# Designing a minibinder against CcmK

The target was the carbon dioxide-concentrating mechanism protein CcmK: MNGNALGLIETMGLVCLITSVDAMLKAASVELASPIIKLDGGVVSVMVRGDVSSVRAAVEAGAEAASKSGELRAAHVIPRPGQAIVQAYAGGSR

The starting minibinder was: SKQELQAILDYVEKNKDYKLNKILRLIIKVFFADDYPERAKEILAIPDNEEGAEEFREKFLAFIREIQQ

The two are predicted to dock like this:
């Protein structure tokens, strides 16, 4: 369903990120909302979008999966993101 | 890195859930499209739907094995 909440997962490495994203997509009705963003030191991140309850469920599942498979660096839910945050992440400008 | 490529192969081969294809498409777009533009274009042209899911998965795996060499 079409919510505006965003979930963010950051992990060390792609395998951990893939595992987290798999869990997120299985746990709730969310969709990928950004490209994979490369950060310093091998950290990668991605965002999902959906309604607030779906994003909370997804991020919780994704964070648990990431913690079990590797190094989770961050997990956040942004229930009502401002337009600037949405544009920056959806564009993948970095 | 070759270790990261092997870990990706191992994970994708173990998990046959086609929902993974969505993140795998992003991996190709972000990490490989600049270095392998024709292969990326070919693989990403496969429809992101139930009919194309196995073909995408197989081509993704073949591509990662190829560049791992």
């Amino acid at each position: 369903m079409n919510g505006n909440a965003l979930g963010l997962i950051e992990t060390m490495g792609l395998v951990c990120l893939i595992t987290s994203v798999d869990a997120m997509l299985k746990a709730a009705s969310v969709e990928l909302a950004s490209p994979i963003i490369k950060l310093d030191g091998g950290v990668v991140s991605v965002m999902v979008r959906g309604d607030v309850s779906s994003v909370r469920a997804a991020v919780e599942a994704g964070a648990e999966a990431a913690s079990k498979s590797g190094e989770l660096r961050a997990a956040h839910v942004i229930p009502r993101p401002g337009q600037a945050i949405v544009q920056a992440y959806a564009g993948g400008s970095r | 890195s070759k270790q990261e490529l092997q870990a990706i192969l191992d994970y994708v081969e173990k998990n046959k859930d086609y929902k993974l294809n969505k993140i795998l498409r992003l991996i190709i777009k972000v990490f490989f499209a600049d270095d392998y533009p024709e292969r990326a274009k070919e693989i990403l042209a496969i429809p992101d739907n139930e009919e194309g899911a196995e073909e995408f998965r197989e081509k993704f795996l073949a591509f990662i094995r190829e560049i791992q060499q």

All structures and binding effects described here were inferred by computation, not observed in experiments.

## The second helix and the loop before it

The first variant put tyrosine in place of Leu26, in the binder's second helix, and it seemed to help predicted binding. The starting design could not be placed reliably on the target, whereas Tyr26 settled against target Leu32, Ser34, Pro35 and Ile36. An aromatic ring with a polar tip plausibly suited this partly hydrophobic, partly polar patch. This variant became the parent sequence.

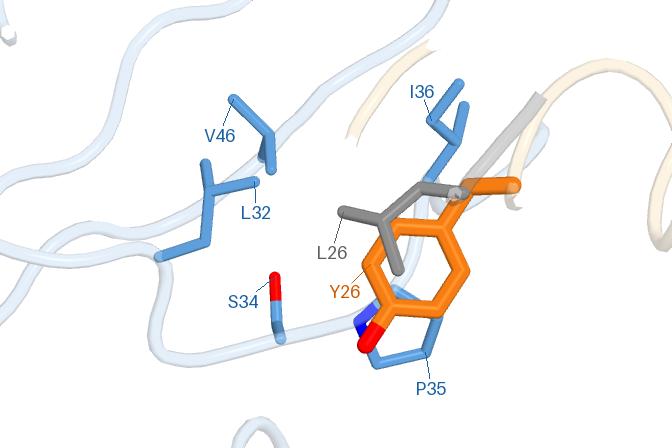
Tyrosine (orange) in place of Leu26 (gray), with target Leu32, Ser34, Pro35, Ile36 and Val46 in blue. Only one of the repeated predictions is pictured each time, with dashes for its possible hydrogen bonds; the text counts only contacts that most of the models share.

With leucine in place of the binder's neighboring Ile27, predicted binding came out about equal to that of the parent sequence. Isoleucine had touched target Leu14 and Ile18, while leucine reached only Leu14, suggesting that this Ile18 contact was dispensable. Ile27 stayed.

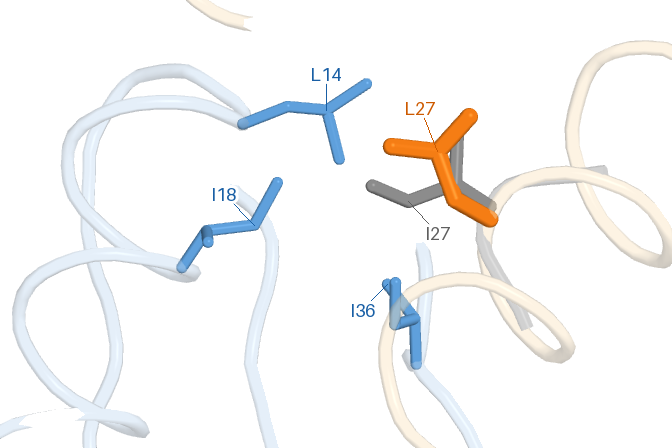
Leucine in place of Ile27, with target Leu14, Ile18 and Ile36.

Between the parent sequence and a variant with asparagine in place of Asp17, the better predicted binder was the variant. In this binder loop, aspartate had held a negative charge close to the target's own Asp22. Asparagine, similar in size but neutral, formed a hydrogen bond to it instead, probably turning repulsion into attraction. The mutation was kept.

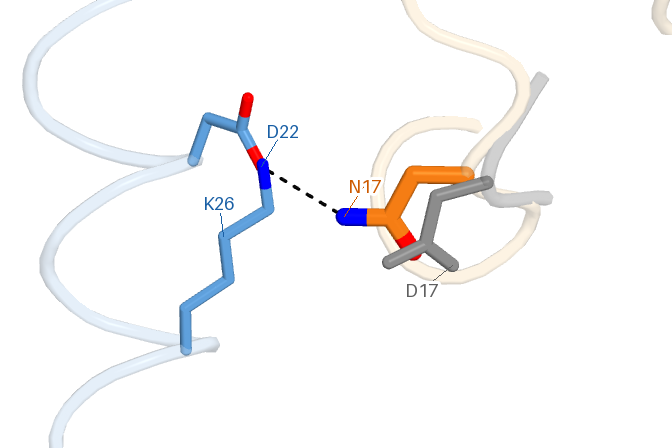
Asparagine in place of Asp17, with target Asp22 and Lys26.

With phenylalanine in place of Ile23 in the second helix, the modelled interaction gained strength over the parent sequence. Isoleucine had met target Val21, Leu32 and Ile36. The larger ring kept these and added Leu14, Leu17, Ile18 and Val46, apparently filling the hydrophobic space between the target's helix and strands more fully. Binder Asn17, Lys19 and Leu20 also gained contacts with target Lys26, Leu25 and Val21, respectively. Phe23 was carried forward.

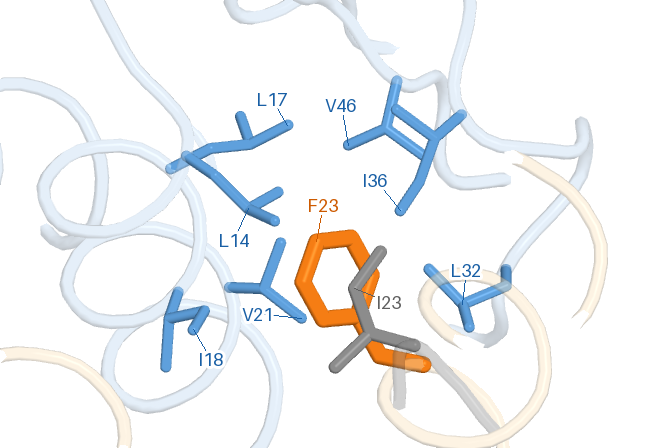
Phenylalanine in place of Ile23, with target Leu14, Leu17, Ile18, Val21, Leu32, Ile36 and Val46.

Putting aspartate back in place of Asn17 seemed to hurt predicted binding. The loop residue lost its hydrogen bond to target Asp22 and only grazed target Lys26, while binder Tyr11, Lys19 and Leu20 each lost packing. A new hydrogen bond from binder Asn15 to Lys26 evidently did not compensate, and Asn17 was retained.

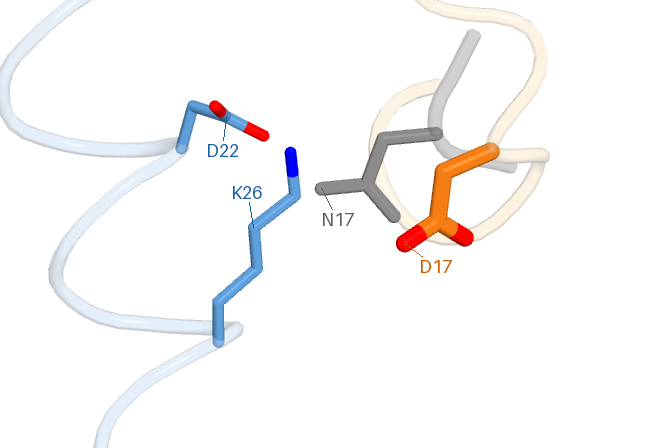
Aspartate in place of Asn17, with target Asp22 and Lys26.

With leucine in place of Asn17, computed binding came out far weaker than for the parent sequence. Leucine still lay against target Lys26 but could offer Asp22 no hydrogen bond, and binder Ile8 and Leu20 lost contacts along the target helix. Avoiding a negative charge was apparently not enough, as Asp22 also seemed to need a polar partner. Leucine was discarded.

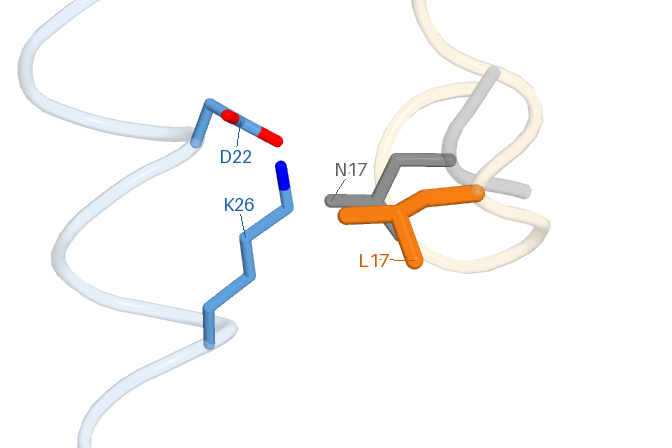
Leucine in place of Asn17, with target Asp22 and Lys26.

## The hydrophobic center and its surroundings

The next variant changed the second helix with glutamine in place of Lys19, glutamate in place of Tyr26 and isoleucine in place of Val30. Of the two, the parent sequence was the better predicted binder, and it was retained. Gln19 and Ile30 preserved the contacts with target Leu25 and Lys38, but Glu26 held only Pro35 and Ile36, giving up Leu32 and Ser34. Trading a broad ring for a charge may have been the cost, though the mutations were not separated.

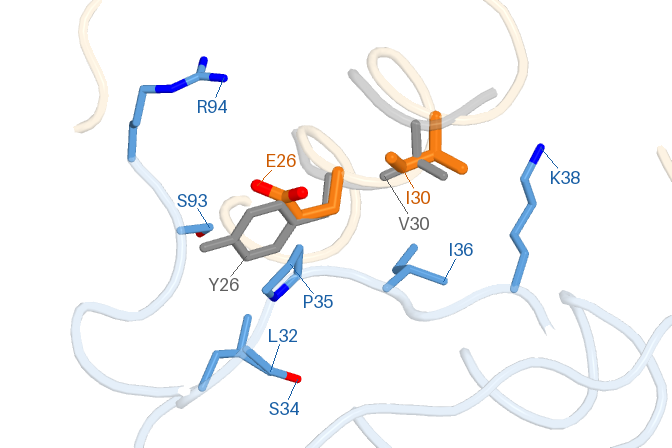
Glutamate in place of Tyr26 and isoleucine in place of Val30, with target residues including Leu32, Ser34, Pro35, Ile36 and Lys38.

With isoleucine in place of Gln68, in the fourth helix, the modelled interaction kept roughly the strength of the parent sequence. Neither side chain made lasting contact with the target, and the shifts in packing elsewhere had no clear net effect. The mutation was not adopted.

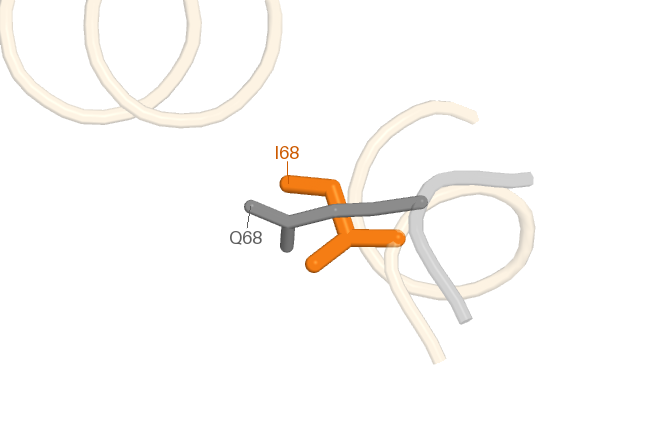
Isoleucine in place of Gln68, with no target residue close enough to show.

Combining lysine in place of Glu4, valine in place of Ile8 and threonine in place of Phe23 seemed to hurt predicted binding badly. In the first helix, Lys4 lost glutamate's hydrogen bond to the backbone of target Leu14, while Val8 kept target Ile18 and added Val15. Small, polar Thr23 merely brushed target Val21, Leu32 and Ile36. Emptying that hydrophobic pocket was a likely cause, though the other mutations may have contributed. None was kept.

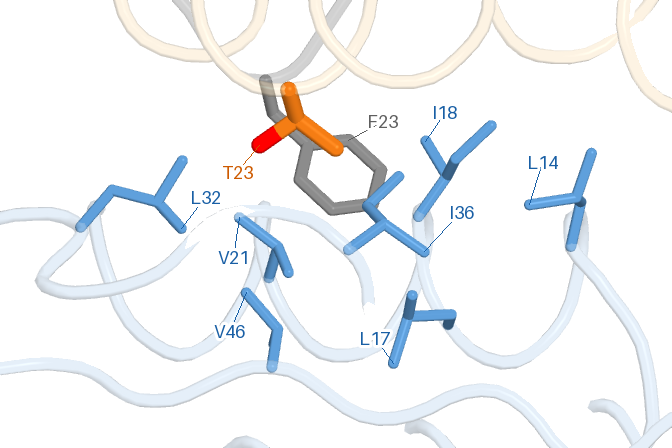
Threonine in place of Phe23, with target Leu14, Leu17, Ile18, Val21, Leu32, Ile36 and Val46.

With tryptophan in place of Val30, predicted binding came out far weaker than for the parent sequence. Valine had rested on target Lys38. Tryptophan instead met target Pro35 and hydrogen-bonded to the backbone of Ile36, while binder Phe23 lost touch with target Leu14. The bulky ring may have disturbed the seating of the second helix by more than a hydrogen bond could repay. Val30 stayed.

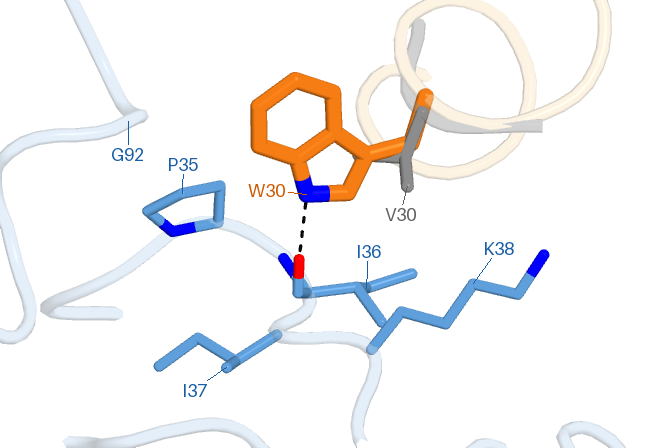
Tryptophan in place of Val30, with target Pro35, Ile36, Ile37, Lys38 and Gly92.

Another variant carried arginine in place of Asn15 in the loop, with isoleucine in place of Lys22 and tyrosine in place of Phe23 in the second helix. The parent sequence was by far the better predicted binder and was retained. Asn15 had skimmed target Asp22, Lys22 had leaned on target Leu32 and Phe23 had filled the pocket, but the variant had no dependable bound structure to compare. Burying tyrosine's hydroxyl among hydrophobic side chains could have been costly, although it was not tested alone.

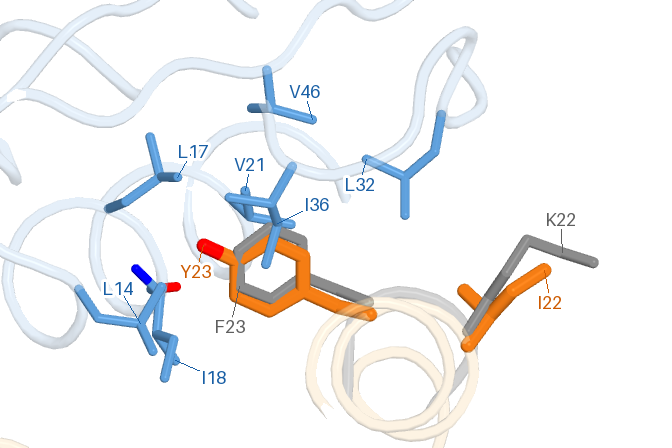
Tyrosine in place of Phe23 and isoleucine in place of Lys22, with target residues including Ile18, Val21, Leu32 and Ile36.

With valine in place of Ile27, the computed interaction gained strength over the parent sequence. The shorter side chain kept target Leu14 and Ile36 but released Ile18. Meanwhile, binder Phe31 reached target Val44 and binder Phe23 lost Leu14. Trimming a little bulk, which leucine had not done, may have let the helix settle more comfortably against the target's strands. Val27 joined the parent sequence.

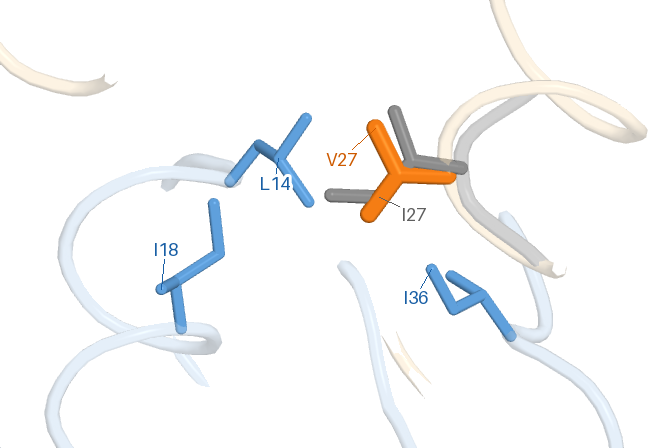
Valine in place of Ile27, with target Leu14, Ile18 and Ile36.

## The flanks of the interface and the helices beyond

Methionine in place of Ile64, in the fourth helix, seemed to hurt predicted binding. Neither residue consistently touched the target, so direct contacts did not explain the result. Binder Phe31 lost target Val44 as Phe23 regained Leu14, hinting at an indirect shift. The variant was set aside.

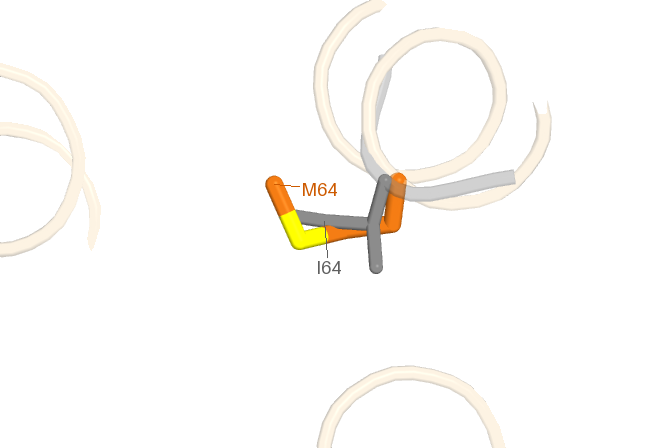
Methionine in place of Ile64, with no target residue close enough to show.

With asparagine in place of Tyr11, in the first helix, modelled binding came out weaker than for the parent sequence. Tyrosine had lain across target Ile18, Thr19 and Asp22 and hydrogen-bonded to Asp22. Asparagine made only a hydrogen bond to Thr19, probably lacking the reach and surface to do both of tyrosine's jobs. Tyr11 remained.

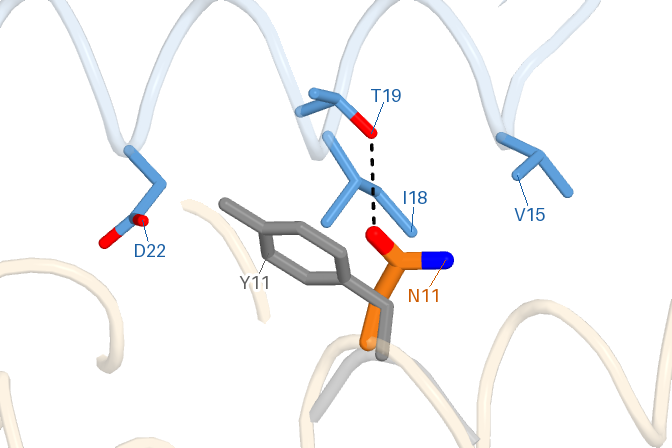
Asparagine in place of Tyr11, with target Val15, Ile18, Thr19 and Asp22.

Next came serine in place of Ile8, leucine in place of Lys22 and tryptophan in place of Tyr26. Of the two designs, the parent sequence was much the better predicted binder, and it stayed. The original residues had covered target Ile18 and the patch from Leu32 to Ile36, while the variant could not be positioned with confidence. Lost hydrophobic contact at binder position 8 or crowding at position 26 were possibilities, but no single mutation could be blamed.

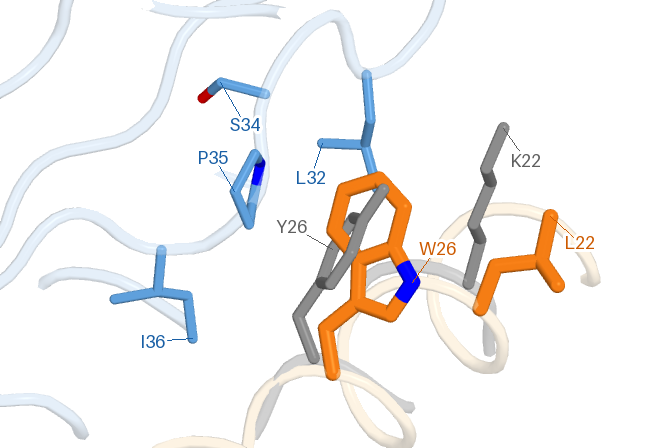
Tryptophan in place of Tyr26 and leucine in place of Lys22, with target Leu32, Ser34, Pro35 and Ile36.

With alanine in place of Lys41, in the third helix, the predicted interaction was about as strong as that of the parent sequence. Neither residue engaged the target steadily. Binder Phe31 lost target Val44 here too, a caution against reading much into that contact alone. Lys41 was kept.

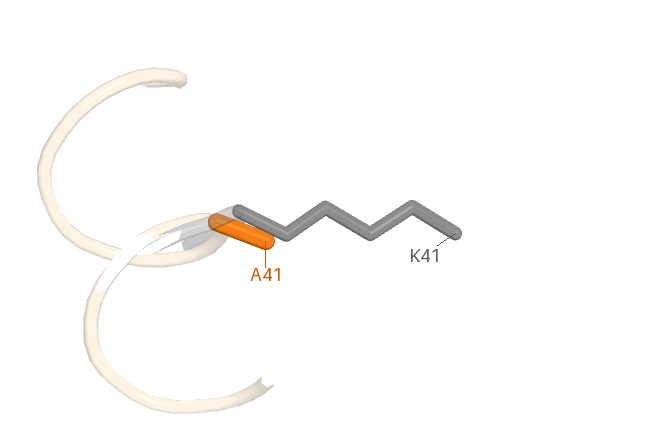
Alanine in place of Lys41, with no target residue close enough to show.

Together, alanine in place of Leu5, tyrosine in place of Phe32 and methionine in place of Ile64 seemed to help predicted binding. These positions, in the first, second and fourth helices, had no persistent target contact before or after, although binder Val27 gained target Ile18. The contacts left the gain largely unexplained. Since Met64 alone had been unfavorable, the other mutations may have outweighed it or changed its effect. All three were adopted.

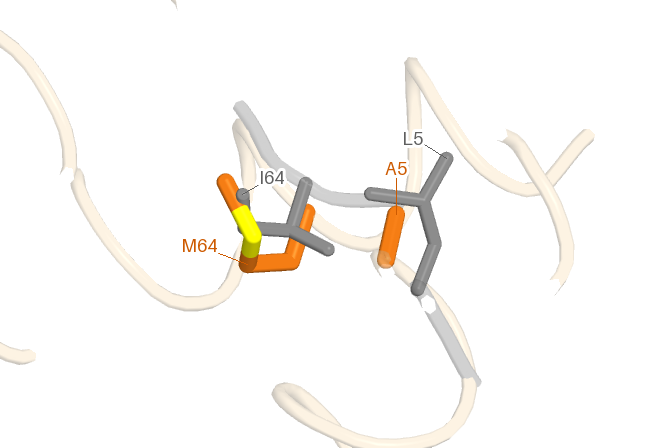
Alanine in place of Leu5 and methionine in place of Ile64, with no target residue close enough to show.

## The whole interface

That last variant was the best overall, with a confidently modelled interface and far better predicted binding than the starting design. It carried Ala5, Asn17, Phe23, Tyr26, Val27, Tyr32 and Met64.

Its sequence was: SKQEAQAILDYVEKNKNYKLNKFLRYVIKVFYADDYPERAKEILAIPDNEEGAEEFREKFLAFMREIQQ

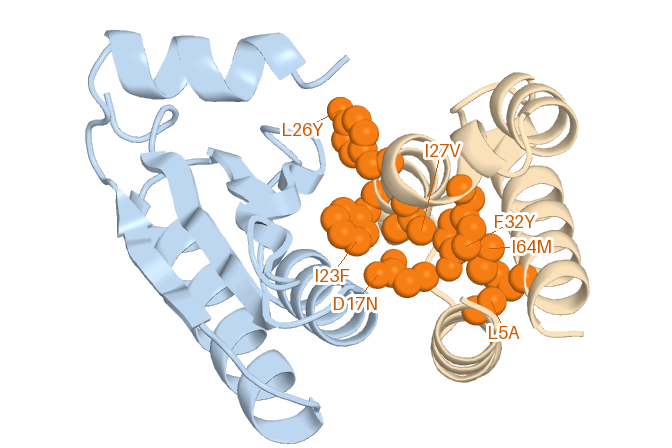
The final complex, with the target in pale blue, the binder in pale orange and side chains that differ from the start as orange spheres.

Against CcmK, the predictions favored a second helix anchored by phenylalanine at position 23, among target Leu17, Ile18, Val21, Leu32, Ile36 and Val46. Beside it they favored tyrosine at 26, which covered the target's Leu32 to Ile36 patch and, in the final model, hydrogen-bonded to the backbone of target Ser93. Compact valines suited binder positions 27 and 30, with Phe31 extending the hydrophobic face. Target Asp22 was best served by neutral hydrogen-bond donors, the binder's Tyr11 and Asn17.

The predictions argued against a negative or purely hydrophobic side chain at binder position 17, a short polar one at 11 and a very bulky one at 30. Threonine or tyrosine at 23, and glutamate or tryptophan at 26, also looked worth avoiding, though each was tried only alongside other mutations.